# A nanobody against a DUF222 domain-containing protein

The target was a DUF222 domain-containing protein from Micrococcaceae.

Target sequence: MDIEKLWDRLEPETRQWLLDNPGCRILPRAVVAAITKATGAQLEQDRHGETVLSPSDCDFIRTAAHLQDAHSHKSP

Starting nanobody, numbered sequentially along the chain: QWQLVESGGGLVQAGGSLRLSCTASGFTISTYTMGWYRQTAGNEREWVAFIENDGYIFYADSVEGRFTISRDNAKNTVYLQMNSLKPEDTAVYYCAAVTLDESLTGLIVYWGQGTPVTVSS

Backbone model:
């Protein structure tokens, strides 16, 4: 998955969940469904049927979380 | 109005056990993914475990084999049994609930206030 390309199409609550959970590489099913519905993207699944964020997706999310903190002046 | 209230935190020696509870009010957890997260000062919040509404469970590698998440929908409560505790497990532990909204386009997300856990060596 390339979360950076999808980012602007996500619902605000979905983006905020990701920003609040940067260490959660395995996405809850509700989060996967919200991403799919908002973007139409088909997300890769592992052999157990779970959607796993790539290391580059996690890095993008961490960067976005830092930018949000800088603008809001609050720590996670 | 909704609420998630964590309890069961405290001070415990390394190798010990604690059981955290998180009780919801103002909504029923039956259709929610329930999760536990933890945070130390100056660090990002770390995912610990989540349990889907059908009982499917995931753990972070750092806690697998030591922690057990469970849910009791009749009591509107989720639990985290923490065994073989280590000083690095010291953190504030947060409960969270996540589900899709009625339109199936966005998320409903609830966070608890946190319960502190200190594991001494």
């Amino acid at each position: 998955m390339d979360i950076e390309k999808l980012w602007d199409r996500l619902e605000p609550e979905t983006r905020q969940w990701l920003l609040d959970n940067p260490g959660c590489r395995i996405l809850p099913r509700a989060v996967v469904a919200a991403i799919t519905k908002a973007t139409g993207a088909q997300l890769e699944q592992d052999r157990h049927g779970e959607t796993v964020l790539s290391p580059s997706d996690c890095d993008f999310i961490r960067t976005a979380a830092h930018l949000q903190d800088a603008h809001s002046h609050k720590s996670p | 109005q909704w609420q998630l209230v964590e309890s069961g935190g405290g001070l415990v020696q390394a190798g010990g056990s604690l059981r955290l509870s998180c009780t919801a009010s103002g909504f029923t957890i039956s259709t929610y993914t329930m999760g536990w997260y933890r945070q130390t000062a100056g660090n990002e919040r770390e995912w610990v475990a989540f349990i889907e509404n059908d009982g499917y469970i995931f753990y972070a590698d750092s806690v697998e084999g030591r922690f057990t998440i469970s849910r009791d929908n009749a009591k509107n409560t989720v639990y985290l049994q923490m065994n073989s505790l280590k000083p690095e497990d010291t953190a504030v532990y947060y409960c969270a609930a996540v589900t899709l909204d009625e339109s199936l386009t966005g998320l409903i997300v609830y966070w608890g206030q946190g319960t502190p856990v200190t594991v001494s060596s």

All structures and effects on binding were computed predictions, not measurements.

## Around target P28 and R29

The first mutant carried T33->I in CDR1, where the binder's threonine rested against target P28. It would seem that this replacement left predicted affinity far lower, and the starting design remained the incumbent, the best so far. The mutant could not be placed reliably on the target. Isoleucine may have been too bulky, or the threonine hydroxyl may have mattered.

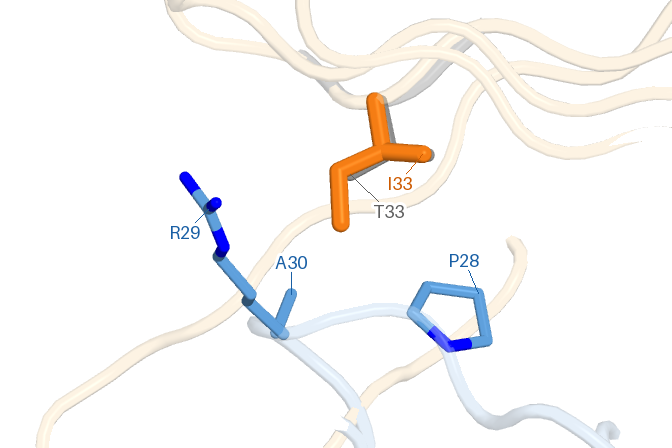
T33->I overlaid on the incumbent's pose near target P28, R29 and A30, with the old side chain gray, the new one orange and target residues blue. Only one of the repeated predictions is pictured each time, with dashes for its possible hydrogen bonds; a bond that most other predictions lack is treated as absent in the text.

V98->I enlarged a CDR3 residue that touched target W17. Here is what it did to the binder: it raised predicted affinity, and the mutant became the incumbent. Isoleucine kept W17 and also reached target P28, while binder W47 gained target G23 and binder F58 traded target E50 for C24. The extra carbon probably filled a nonpolar gap.

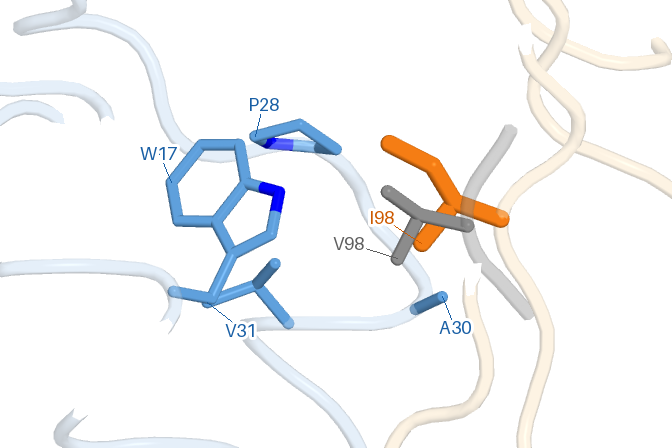
V98->I beside target W17, P28, A30 and V31.

N53->D put a charge on a CDR2 residue that only grazed target R29. In its presence, modelled binding appeared diminished, and it was set aside. The aspartate formed a salt bridge with R29, but binder I98 lost target P28. The new charge pair may not have repaid the lost packing in this setting.

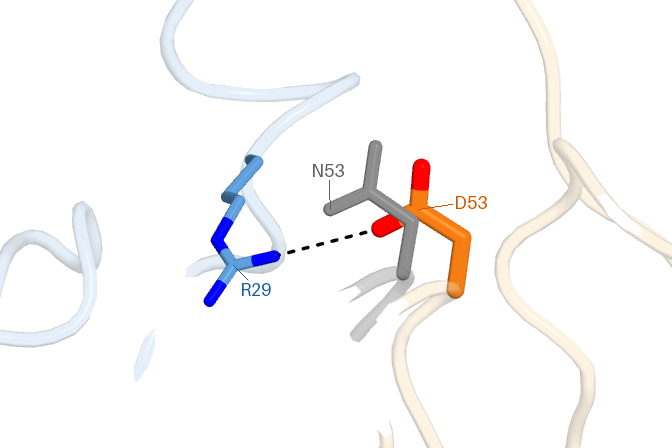
N53->D beside target R29.

I98->A shortened the side chain that met target W17 and P28. The predicted outcome for binding was a steep decline, so isoleucine stayed. No dependable binding geometry emerged. The order of isoleucine over valine over alanine suggested that this position needed nonpolar bulk.

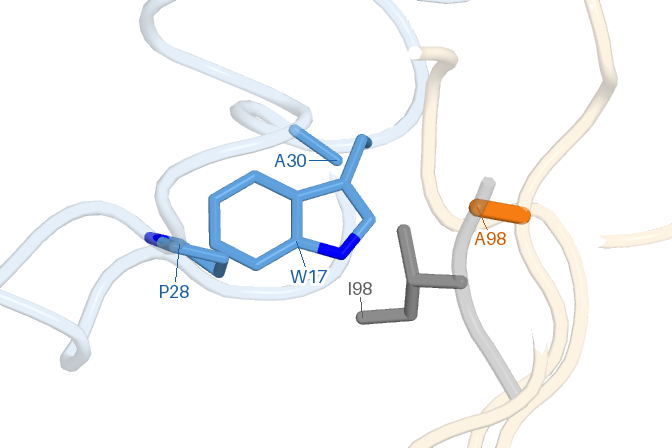
I98->A beside target W17, P28 and A30.

## CDR2 along the target's loops

F58->Y added a hydroxyl to a ring lying against target C24, I26 and P28. It would seem that this left computed affinity lower, and the incumbent stood. Tyrosine touched target I26 and E50, leaving C24 and P28. Binder Y56 gained a hydrogen bond to the backbone of target H48, but binder I98 and L107 lost target P28 and T14, respectively. The hydroxyl probably suited the nonpolar patch poorly.

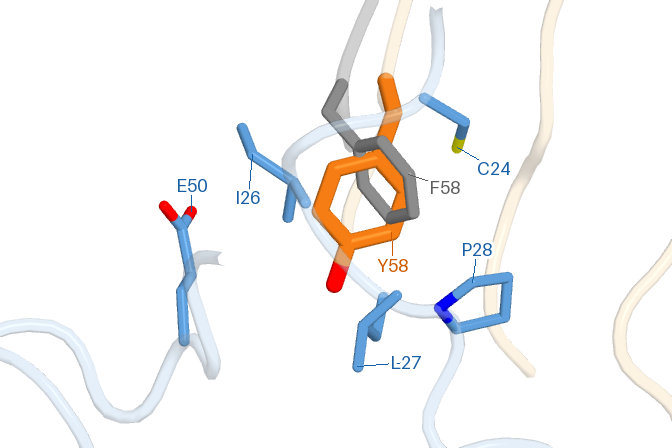
F58->Y among target C24, I26, L27, P28 and E50.

E52->Y + D54->W exchanged two acids for aromatics. Binder E52 had leaned on target R29 and hydrogen-bonded to its backbone, while binder D54 made a salt bridge with it. What the pair did was lower predicted affinity sharply, and neither was kept. The mutant had no convincing placement. Losing the acids around the arginine was a plausible cause, though neither replacement was isolated.

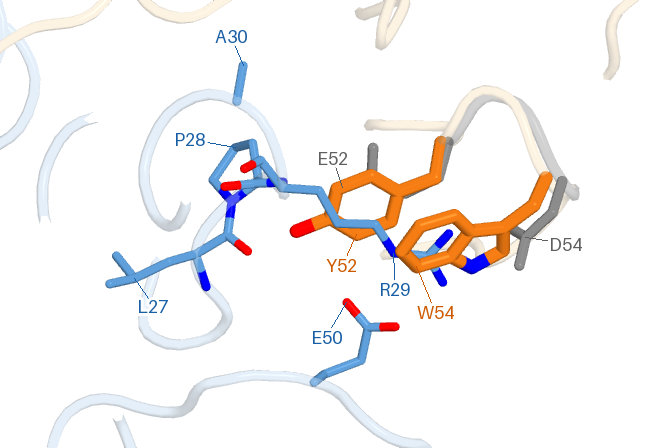
E52->Y + D54->W overlaid on the incumbent's pose near target P28, R29 and E50.

E52->D kept the charge but shortened the side chain that reached the backbone of target R29. With it, modelled binding appeared greatly diminished, so glutamate stayed. The complex was too uncertain for contacts to be read. Reach probably mattered here, since aspartate might fall short of that backbone.

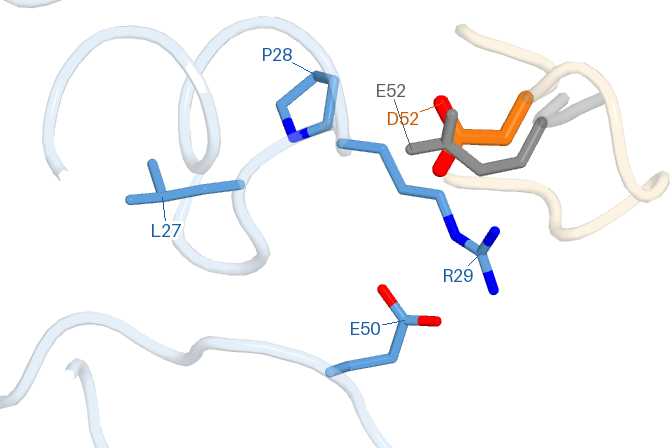
E52->D beside target L27, P28, R29 and E50.

## CDR3 against the target's helices

G106->R gave a long, positive side chain to a binder position with no lasting target contact. The predicted outcome was an improvement in binding, and R106 joined I98 in the incumbent. Arginine lay against target E13 and formed a salt bridge with it, which apparently outweighed binder T105 parting from target K37.

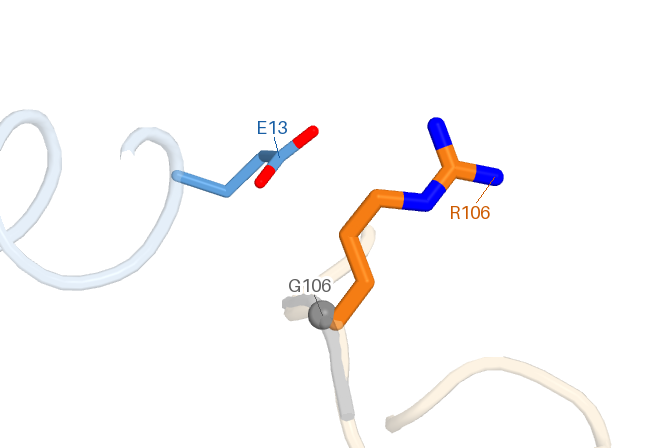
G106->R beside target E13.

L107->Y altered a leucine nestled among target E13, W17, A30 and V31. It would seem that this left expected affinity far lower, and leucine was retained. No trustworthy arrangement of the complex was found. A rigid ring with a polar tip was probably too much for this space between helices.

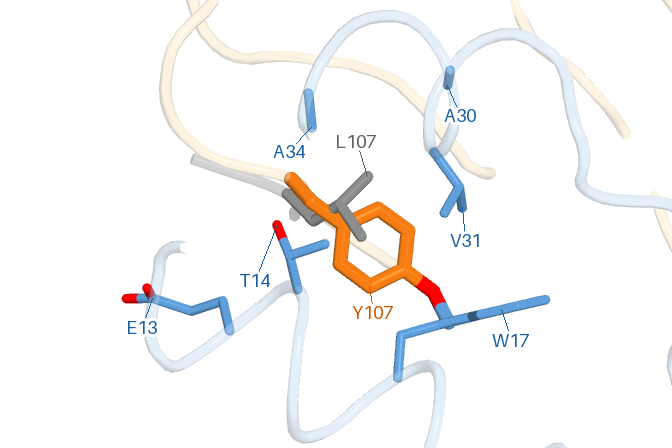
L107->Y among target E13, T14, W17, A30, V31 and A34.

## CDR2 near target R29 and E50

F58->Y was tried again, now alongside R106, with the phenylalanine still touching target C24, I26 and P28. Its effect on this binder was to lower predicted affinity, and it was again dropped. Tyrosine once more exchanged C24 and P28 for target E50. A new hydrogen bond from binder Y56 to E50 apparently did not compensate.

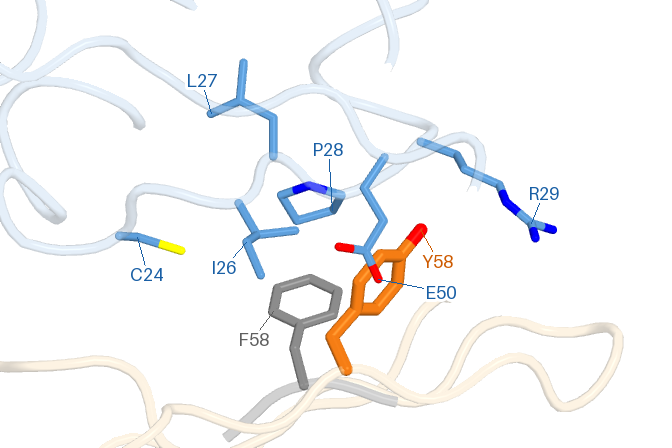
F58->Y near target C24, I26, P28, R29 and E50.

N53->S shrank the residue that brushed target R29. In its presence, modelled binding appeared essentially unaffected, and the incumbent was unchanged. Serine made no persistent target contact, suggesting that the asparagine had contributed little.

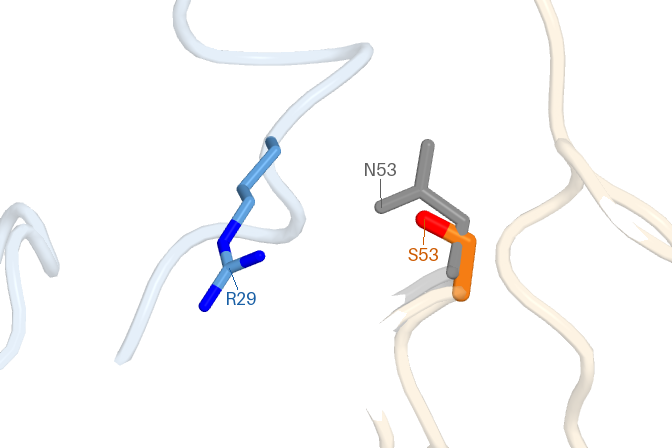
N53->S beside target R29.

N53->D + I57->T changed that same asparagine, at the fringe of target R29, and an isoleucine with no regular target contact. The computed outcome was an improvement in binding, and both entered the incumbent. D53 formed a salt bridge with R29, T57 stayed clear of the target, and binder E52 gained packing against target E50. N53->D alone had fared worse earlier, so T57 or the presence of R106 may have made the difference. The contacts did not settle which.

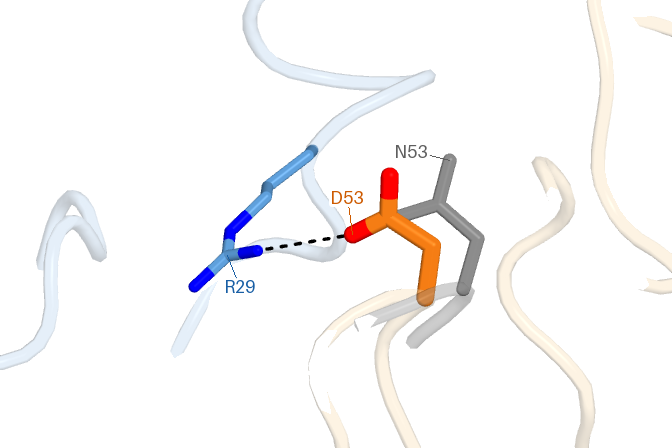
N53->D, from the paired mutant, beside target R29.

Y56->R + R106->K replaced a tyrosine resting on target H48 and E50 and the arginine paired with target E13. It would seem that together they left predicted affinity much lower, and both were discarded. R56 made a salt bridge with E50 but sat near the like charge of target R29, while K106 touched E13 without a salt bridge. Either replacement could have been costly.

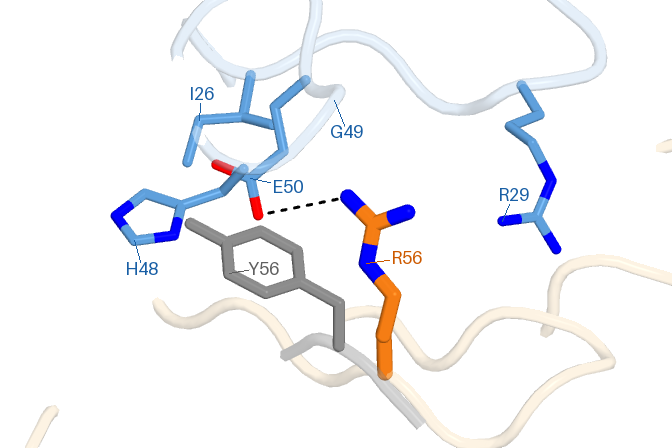
Y56->R near target I26, R29, H48 and E50.

E52->Y + D54->E changed the glutamate bonded to the backbone of target R29 and lengthened the aspartate paired with that arginine's charge. Here is what they did: they cut expected affinity heavily, leaving the incumbent in place. The binder's position on the target was unresolved. Every mutant lacking E52 had behaved this way, which pointed to that loss without clearing D54->E.

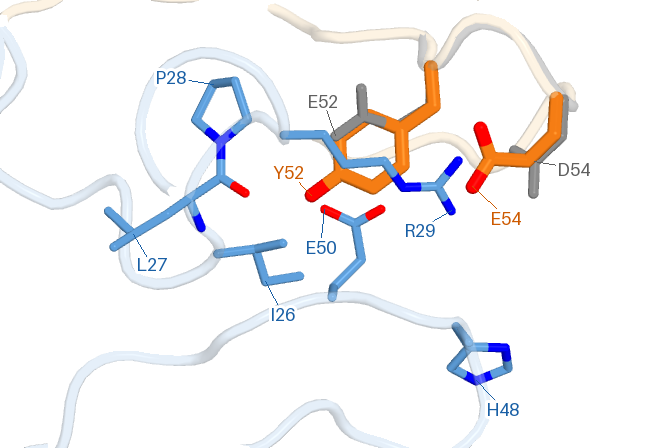
E52->Y + D54->E overlaid on the incumbent's pose near target P28, R29, H48 and E50.

## Nonpolar and aromatic contacts of CDR2 and CDR3

L100->W enlarged a CDR3 residue touching target A34. With tryptophan present, modelled binding appeared diminished, so leucine stayed. The ring reached target A33, A34 and K37, but binder I98 lost target P28 and binder T105 lost target E11. The added bulk may have nudged the rest of the loop out of place.

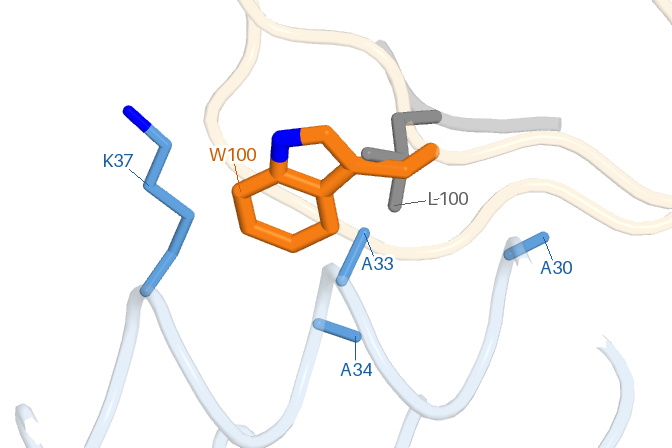
L100->W beside target A30, A33, A34 and K37.

F58->R put a charge where the ring had covered target C24, I26 and P28. The predicted outcome was a large decline in binding, and the incumbent held. Arginine left that patch for a salt bridge with target E50. In the binder's framework, E44 gained a salt bridge with target R62, but Y37 lost its hydrogen bond to target N21 and W47 lost target G23. Charge pairs seemed a poor substitute for the ring's nonpolar fit.

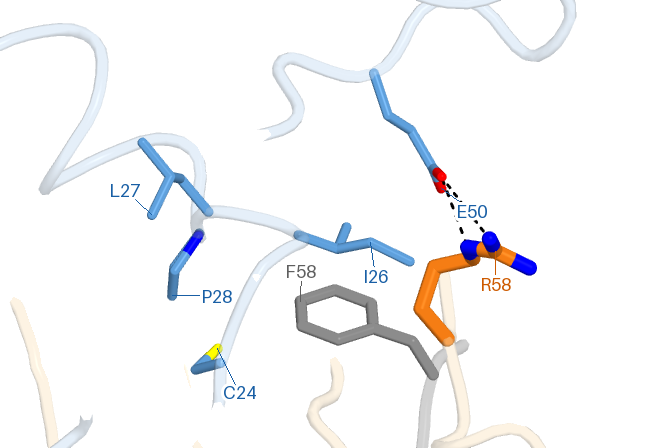
F58->R among target C24, I26, L27, P28 and E50.

Y56->N removed the ring that lay on target H48 and E50. It would seem that this left computed affinity far lower, and tyrosine was kept. Asparagine only skimmed E50, and binder F58 shifted from target C24 toward E50. Together with the earlier R56 mutant, this suggested that the broad aromatic face was valuable.

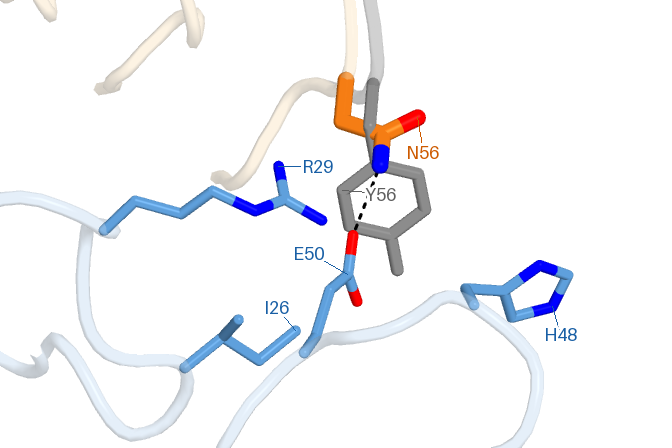
Y56->N beside target I26, R29, H48 and E50.

V109->A trimmed a CDR3 residue in only glancing contact with target W17. What it did was lower predicted affinity greatly, so valine stayed. Alanine had no stable target contact, and binder T33 and I98 both lost target P28. Valine may have braced the residues that did the packing.

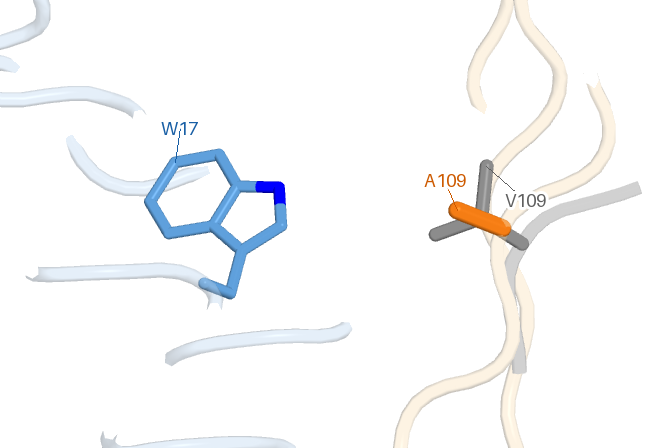
V109->A beside target W17.

## The interface as a whole

The best design of the series carried N53->D + I57->T + V98->I + G106->R, and its predicted binding was far better than that of the start.

Final sequence: QWQLVESGGGLVQAGGSLRLSCTASGFTISTYTMGWYRQTAGNEREWVAFIEDDGYTFYADSVEGRFTISRDNAKNTVYLQMNSLKPEDTAVYYCAAITLDESLTRLIVYWGQGTPVTVSS

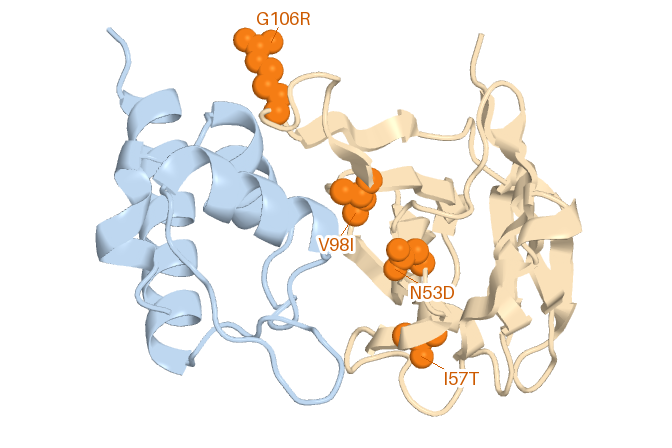
The whole final complex, with the target pale blue, the binder pale orange and side chains that differ from the start as orange spheres.

The predictions favored a closely fitted nonpolar center. Binder I98 spanned target W17 and P28, F58 covered target C24, I26 and P28, and L107 sat between the helices. A small threonine was preferred at binder position 33, leucine at 100 and valine, perhaps as a support, at 109. Binder Y37, W47 and F50 also met the target's N21 to P28 loop but were never varied.

Around that center, the predictions favored acids facing target R29: a glutamate at binder position 52, long enough to reach the backbone, with D54 and, in the company of T57 and R106, D53. They also favored a tyrosine at 56 against target H48 and E50, and an arginine at 106 facing target E13. They argued against extra bulk at binder positions 33, 100 and 107, shorter side chains at 52, 56, 98 and 109, and polar or charged groups at 58, even where a new salt bridge was on offer.